Scientist: The target is a DsrE family protein from Reinekea, and the site is a largely helical surface with adjoining loops. Our binder is a nanobody, numbered sequentially along its chain.

Target: MQCNKVFAILSFALTAAVSAENLSPGIVTTSPYVAQIEAHTATELDHILQRVDSILKEEQSYSVSSPVALVLHGAEIQAFLKSNYQQNQALVDLAAKLDAYNAVEIQVCETWMRLNGVDHSQLPPFISTVPYGPAAEAALVDQGYEYF

Starting binder: QVQLVETGGGLVQAGGSLRLSCAASGRTSSLLVMAWFRQAPGTEREFVALILYKGYTEYADSVKGRFVISRDNDKNMAYLQMNSLKSEDTAIYYCGASTSIRYAYQPGGEAYDYWGQGTQVTVSS

Predicted complex (target, then binder):
């Protein structure tokens, strides 16, 4: 286990052009995106979601089979807490809409949740979690996700 | 701006089945949640079942295993398959809907923005 995979990789590279023709056009022509979240504020999160929503409204130009990944690991997570819904209804409802259309995939850092006394029942049903947000984001970039 | 119309109600013998339909029309195709509630005379409207756009469902304990909610997003339809009907299921059944996730934060009918006029289901013993 072993260097013979190098020969298979070279042979596969030649046949990859044929295999790429058999793949869905959206897979070959569309890079997956991850959101660039720097400030970790509800305002920054809202701007990102509004940008996705604008693209979705123009929709016939883009595939929705590749949702924009949002890996939340800071204070912006507080906007999704059930106790904060009254204050954040528009943002949370927008996120729910975009998730329903498979335009976003929202992942919350479990380490942040633990440090802040938050369990999954305090978050909406469309939120998924990852063990450590910064590592999850880095892994997506390593897999070829481009910043949105 | 959304109108909901229920159909499929009627009279059925206990142990029988009915299928209710809820047709949504109007300006929004992004109804995040569609739900069924029911109201018997002299009672408050009670939750029966809900379904999210992506297919997640919830049921009242009193109907679990007997009722199945489904939706067809392309046709803006929701359905309630009611099996093993009991006299206690006699009620006016209402279709509710919303573009909001508010149901996850506040249970009950106030989480829904749109309502149909209802369809009568009567289960004879």
């Amino acid at each position: 286990m072993q260097c013979n995979k190098v020969f298979a990789i070279l042979s596969f590279a030649l046949t990859a052009a044929v295999s790429a023709e058999n793949l869905s056009p959206g897979i070959v022509t569309t890079s997956p995106y991850v959101a660039q979240i720097e400030a970790h504020t509800a305002t920054e999160l809202d701007h990102i979601l509004q940008r996705v929503d604008s693209i979705l409204k123009e929709e016939q130009s883009y595939s929705v089979s590749s949702p924009v990944a949002l890996v939340l690991h800071g204070a912006e997570i507080q906007a999704f807490l059930k106790s904060n819904y009254q204050q954040n209804q528009a943002l949370v409802d927008l996120a729910a809409k975009l998730d329903a259309y498979n335009a976003v995939e929202i992942q919350v850092c479990e380490t942040w949740m633990r440090l802040n006394g938050v369990d999954h029942s305090q978050l909406p049903p469309f939120i998924s979690t990852v063990p450590y947000g910064p590592a999850a984001e880095a892994a997506l970039v390593d897999q070829g996700y481009e910043y949105f | 701006q959304v109108q909901l119309v229920e159909t499929g109600g009627g009279l059925v013998q206990a142990g029988g089945s009915l299928r209710l339909s809820c047709a949504a029309s109007g300006r929004t195709s992004s109804l995040l949640v569609m739900a069924w509630f029911r109201q018997a005379p002299g009672t408050e409207r009670e939750f029966v079942a809900l379904i999210l756009y992506k297919g997640y469902t919830e049921y009242a304990d009193s109907v679990k295993g007997r009722f199945v909610i489904s939706r067809d997003n392309d046709k803006n339809m929701a359905y309630l398959q009611m099996n093993s009907l009991k006299s206690e299921d006699t009620a006016i059944y209402y279709c509710g809907a919303s573009t909001s996730i508010r149901y996850a934060y506040q249970p009950g009918g106030e989480a829904y923005d749109y309502w149909g006029q209802g369809t009568q289901v009567t289960v004879s013993s």

How do they meet?

Colleague: The complexes are computer models, so every structure and outcome is predicted rather than measured. In the binder's CDR1, the Ser29 backbone hydrogen-bonds to target Tyr101, and Leu32 rests on target Ala96. In CDR2, Tyr53 covers target Ala100 and Tyr101, while Lys54 forms a salt bridge with target Asp99. CDR3 spreads over the target's Lys82, Tyr85, Asp93 and their neighbors.

Scientist: With that as the parent, what does Ala104Arg do in CDR3?

Colleague: It is predicted to be deleterious. The alanine's backbone hydrogen-bonds to target Lys82, whereas the arginine variant has no reliable placement. A long, positive side chain may be unwelcome beside that lysine.

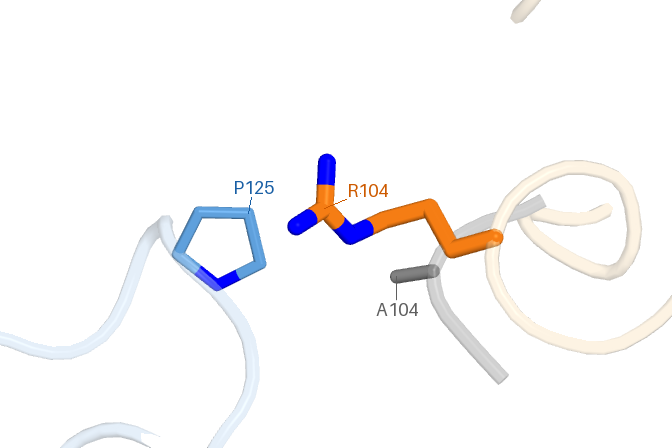
Ala104Arg near target Pro125, with the old side chain gray, the new one orange and the target blue. In every panel, a dashed line is a polar contact in that particular model; the text follows the consensus of the predictions, so the two can differ.

Scientist: And the smaller Ala104Ser?

Colleague: That too is predicted to be deleterious. The backbone bond to target Lys82 survives, but binder Ser100 loses its hydrogen bonds to target Tyr85 and Asp93, and binder Tyr105 loses its bond to the target's Phe80 backbone. A hydroxyl here may unsettle the loop.

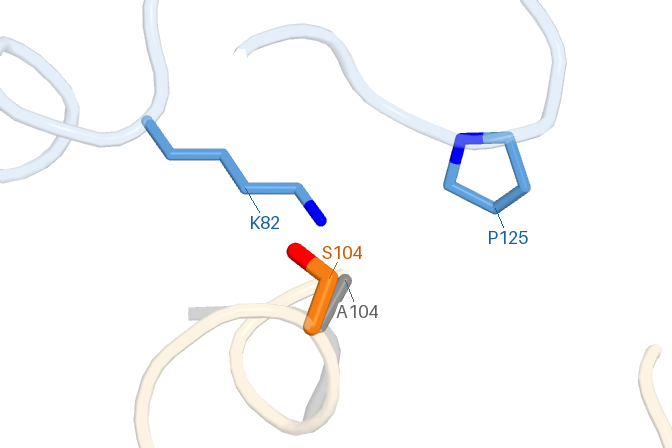
Ala104Ser with target Lys82 and Pro125.

Scientist: What about Tyr103Phe next door?

Colleague: The prediction is deleterious. Tyrosine only grazes target Pro125, and phenylalanine sits more fully against it, so the contacts don't explain the result.

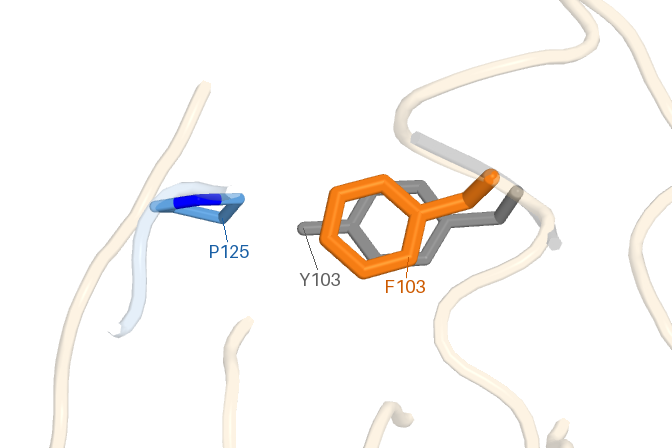
Tyr103Phe beside target Pro125.

Scientist: How does Ala104Gly fare?

Colleague: It is predicted to be strongly deleterious. Glycine could in principle keep the backbone bond to target Lys82, but no dependable complex emerges. Removing the methyl group may leave the loop too flexible.

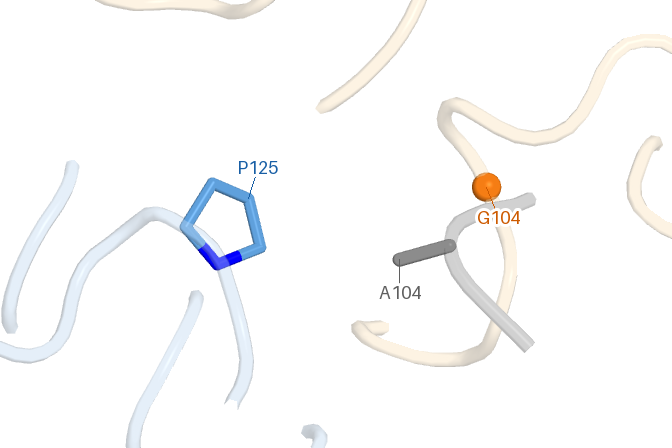
Ala104Gly laid onto the parent's pose, with target Pro125.

Scientist: In CDR2, what comes of Tyr53Asn?

Colleague: A strongly deleterious effect is predicted. The parent's ring lies against target Ala100 and Tyr101, and with asparagine the binder's position becomes uncertain. A polar amide probably suits that nonpolar patch poorly.

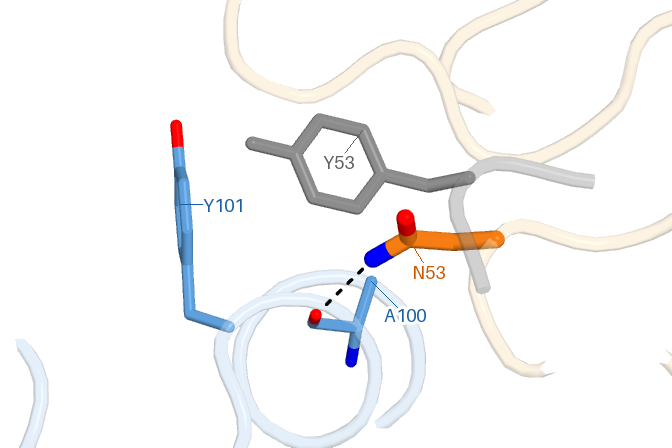
Tyr53Asn with target Ala100 and Tyr101.

Scientist: And Tyr53Phe?

Colleague: That is predicted to be neutral. Phenylalanine keeps the contacts with target Ala100 and Tyr101, suggesting that the hydroxyl is dispensable. The starting design remains the parent.

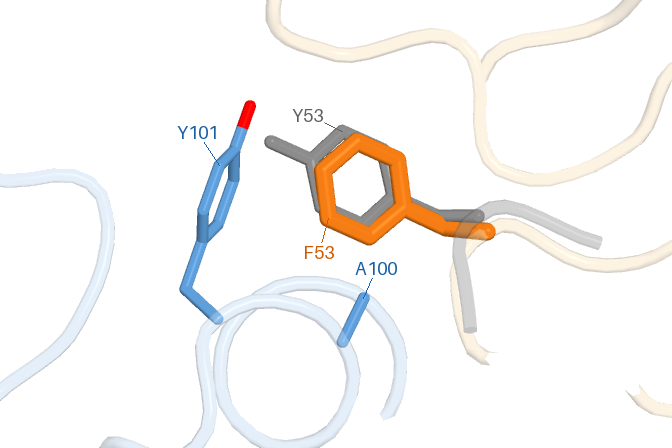
Tyr53Phe with target Ala100 and Tyr101.

Scientist: What does Leu32Thr do in CDR1?

Colleague: It is predicted to be strongly deleterious. Leucine meets target Ala96, while the variant finds no convincing fit. Threonine, shorter and more polar, may fail to cover that small hydrophobic spot.

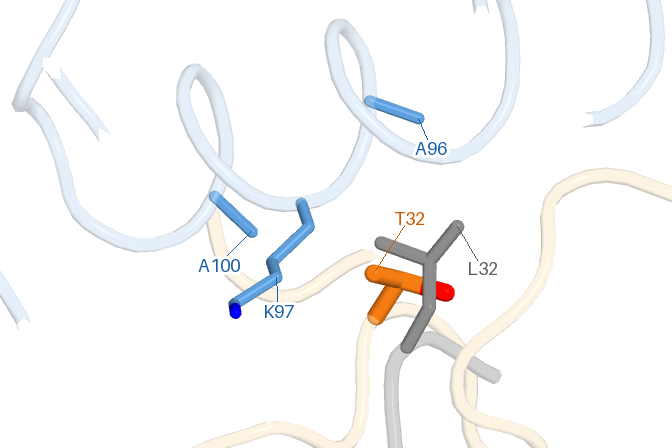
Leu32Thr with target Ala96, Lys97 and Ala100.

Scientist: What about Tyr53Pro?

Colleague: This mutation is predicted to be beneficial, and the variant becomes the parent. Proline still touches target Ala100 but gives up Tyr101. Binder Lys54 also leaves target Ala100, and binder Ser100 loses its bonds to target Tyr85 and Asp93. Those losses don't explain a gain. Perhaps proline stiffens CDR2 while keeping a nonpolar contact.

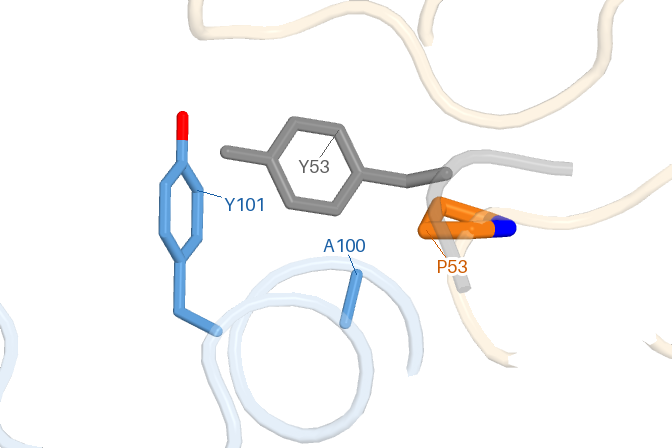
Tyr53Pro with target Ala100 and Tyr101.

Scientist: On that parent, how does Ala104Ile do?

Colleague: It is predicted to be strongly beneficial and is carried forward with Pro53. In this parent, alanine only brushes target Lys82 and Pro125, whereas isoleucine nestles against target Lys82, Tyr85 and Pro124. Binder Tyr105 now touches and hydrogen-bonds to target Gln86, leaving the target's Phe80 backbone, Lys82 and Val92. Isoleucine plausibly fills a space lined by two rings and lysine's hydrocarbon stem, which would suit arginine, serine and glycine less well.

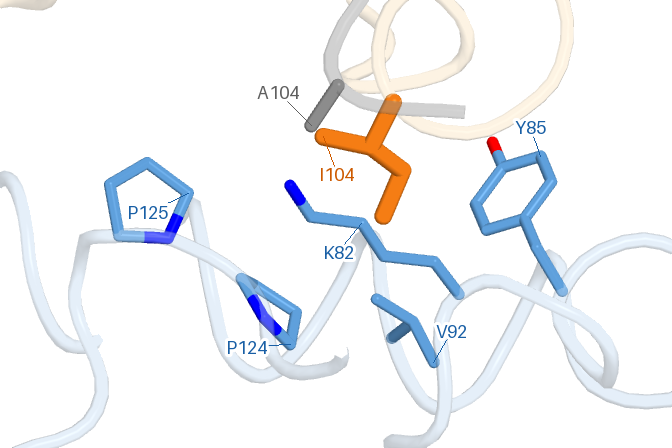
Ala104Ile among target Lys82, Tyr85, Val92, Pro124 and Pro125.

Scientist: What happens with Leu32Phe?

Colleague: The prediction is strongly deleterious. The ring keeps leucine's contact with target Ala96 and adds Ala100, so contacts alone don't account for it. Its bulk or flat shape may fit the helix awkwardly.

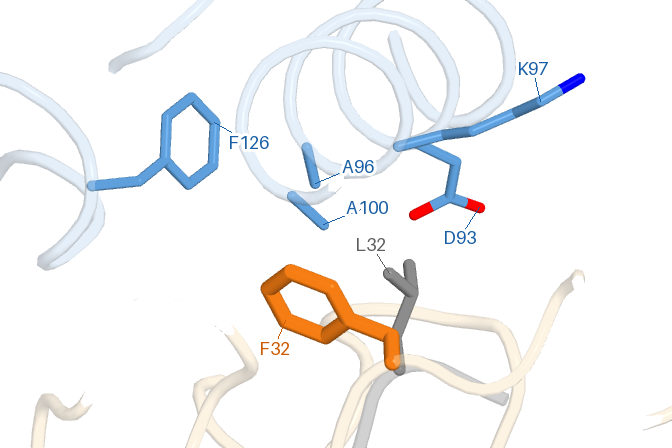
Leu32Phe with target Asp93, Ala96, Lys97, Ala100 and Phe126.

Scientist: And Tyr105Asn?

Colleague: It is predicted to be strongly deleterious as well. Asparagine stays against target Tyr85 but loses both the packing and the hydrogen bond with Gln86. Binder Ile104 also parts from target Tyr85, although binder Ile101 gains target Val92 and Pro124. The small amide probably offers too little nonpolar surface.

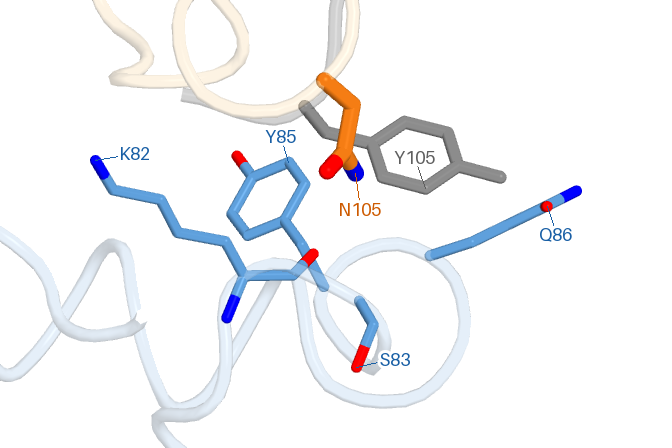
Tyr105Asn with target Lys82, Ser83, Tyr85 and Gln86.

Scientist: How about Ser100Glu?

Colleague: A strongly deleterious outcome is predicted. In the current parent, serine again hydrogen-bonds to target Tyr85 and Asp93, while glutamate merely skims target Lys97. The binder shifts: its Leu32 moves from target Ala96 to Tyr101, and its Ser29 and Ile101 lose their backbone bonds to target Tyr101 and Asp93, respectively. Extra length and a negative charge beside that aspartate are plausible causes.

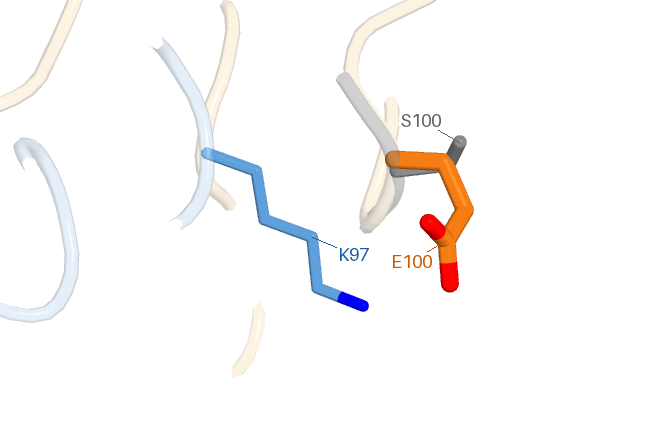
Ser100Glu near target Lys97, with the parent laid onto the new pose.

Scientist: What does Leu32Ala give?

Colleague: It is predicted to be strongly deleterious. With leucine's reach toward target Ala96 cut back, there is no trustworthy binding arrangement. Together with threonine and phenylalanine, this suggests that both size and shape matter here.

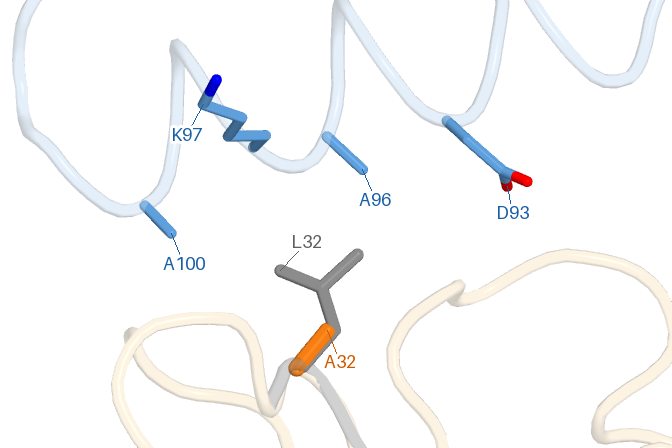
Leu32Ala laid onto the parent's pose, with target Asp93, Ala96, Lys97 and Ala100.

Scientist: And Tyr105Leu?

Colleague: That is predicted to be neutral, so the parent keeps tyrosine. Leucine lies against target Tyr85 and Gln86 without the hydrogen bond. Binder Ile101 trades target Ala96 and Phe126 for Tyr85, Val92 and Pro124, while binder Ile104 releases that proline. Set beside asparagine, this suggests that hydrophobic bulk matters more than the bond.

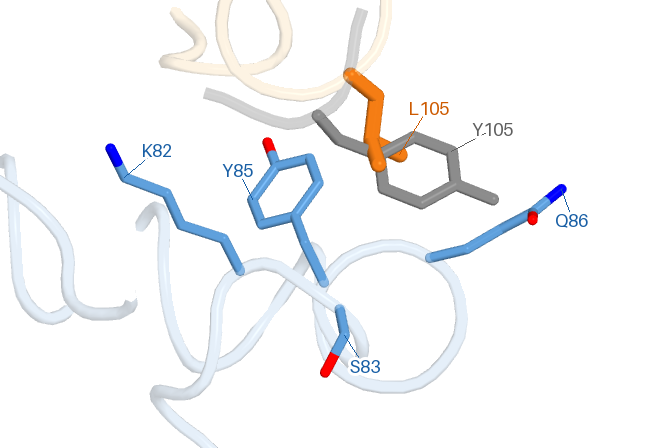
Tyr105Leu with target Lys82, Ser83, Tyr85 and Gln86.

Scientist: What is the effect of Ser100Gly?

Colleague: The prediction is neutral, and serine stays. Glycine loses the bonds to target Tyr85 and Asp93, keeping only a faint touch on the aspartate. Binder Leu32 gains target Lys97, and binder Ile101 gains target Val92 and Pro124, which may compensate.

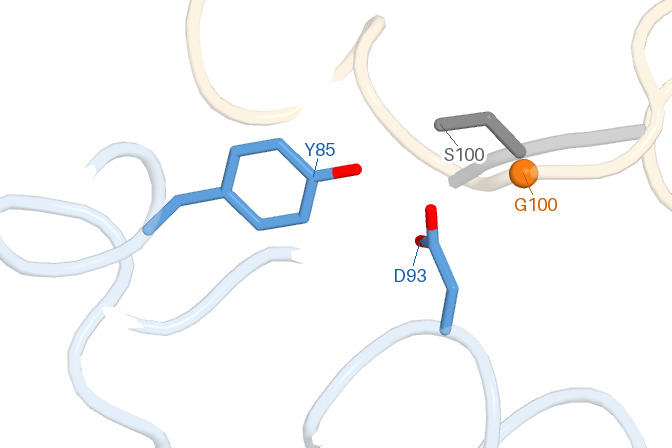
Ser100Gly with target Tyr85 and Asp93.

Scientist: And Ser100Arg?

Colleague: It is predicted to be strongly deleterious. Arginine gives up serine's bonds and finds no lasting partner. The binder shifts, and despite a new salt bridge from its Glu58 to target Lys82, it loses the same backbone bonds and Leu32 contact as with glutamate. Since both charges fare badly, size is the likelier problem.

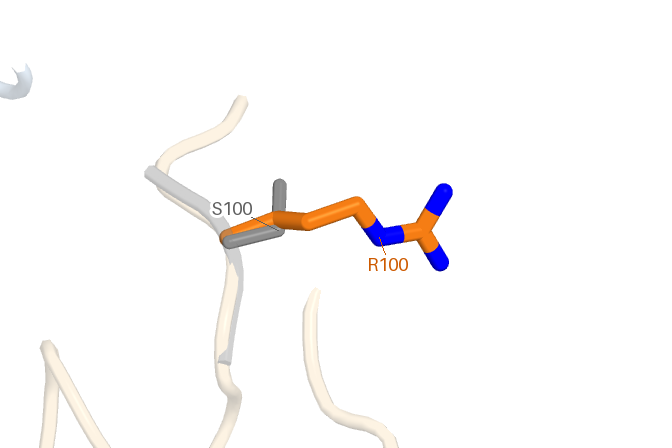
Ser100Arg with the parent laid onto the new pose and no target residue close enough to draw.

Scientist: Which design comes out best overall?

Colleague: Tyr53Pro/Ala104Ile, a combination predicted to be strongly beneficial relative to the start.

Final binder: QVQLVETGGGLVQAGGSLRLSCAASGRTSSLLVMAWFRQAPGTEREFVALILPKGYTEYADSVKGRFVISRDNDKNMAYLQMNSLKSEDTAIYYCGASTSIRYIYQPGGEAYDYWGQGTQVTVSS

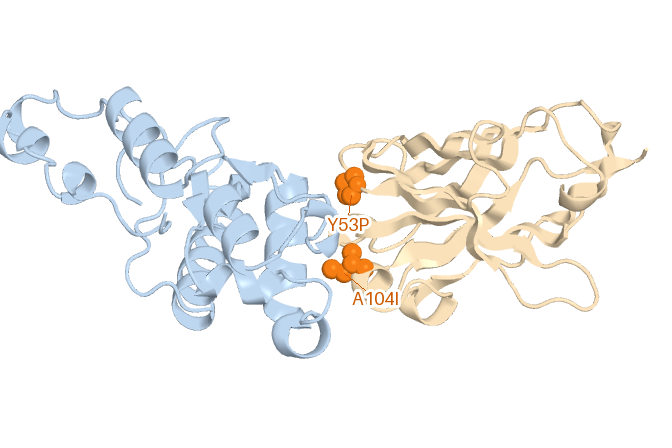
The final complex, with the target pale blue, the binder pale orange and the Tyr53Pro/Ala104Ile side chains as orange spheres.

Scientist: So what does this target want from a binder?

Colleague: The predictions favor well-fitted nonpolar side chains: isoleucine at 104 against target Lys82, Tyr85 and Pro124, leucine at 32 on target Ala96, and tyrosine or leucine at 105 against target Tyr85 and Gln86. At 53, over target Ala100, they prefer proline to an aromatic ring. They also favor tyrosine over phenylalanine at 103, and a small residue, serine or glycine, at 100 beside target Asp93.

The binder's Ser29 and Ile101 backbone bonds and its Lys54 salt bridge also support the modeled interface, though no variant mutates those residues. The predictions argue against long charged side chains at 100, asparagine at 53 or 105, arginine, serine or glycine at 104, and smaller or aromatic replacements for Leu32.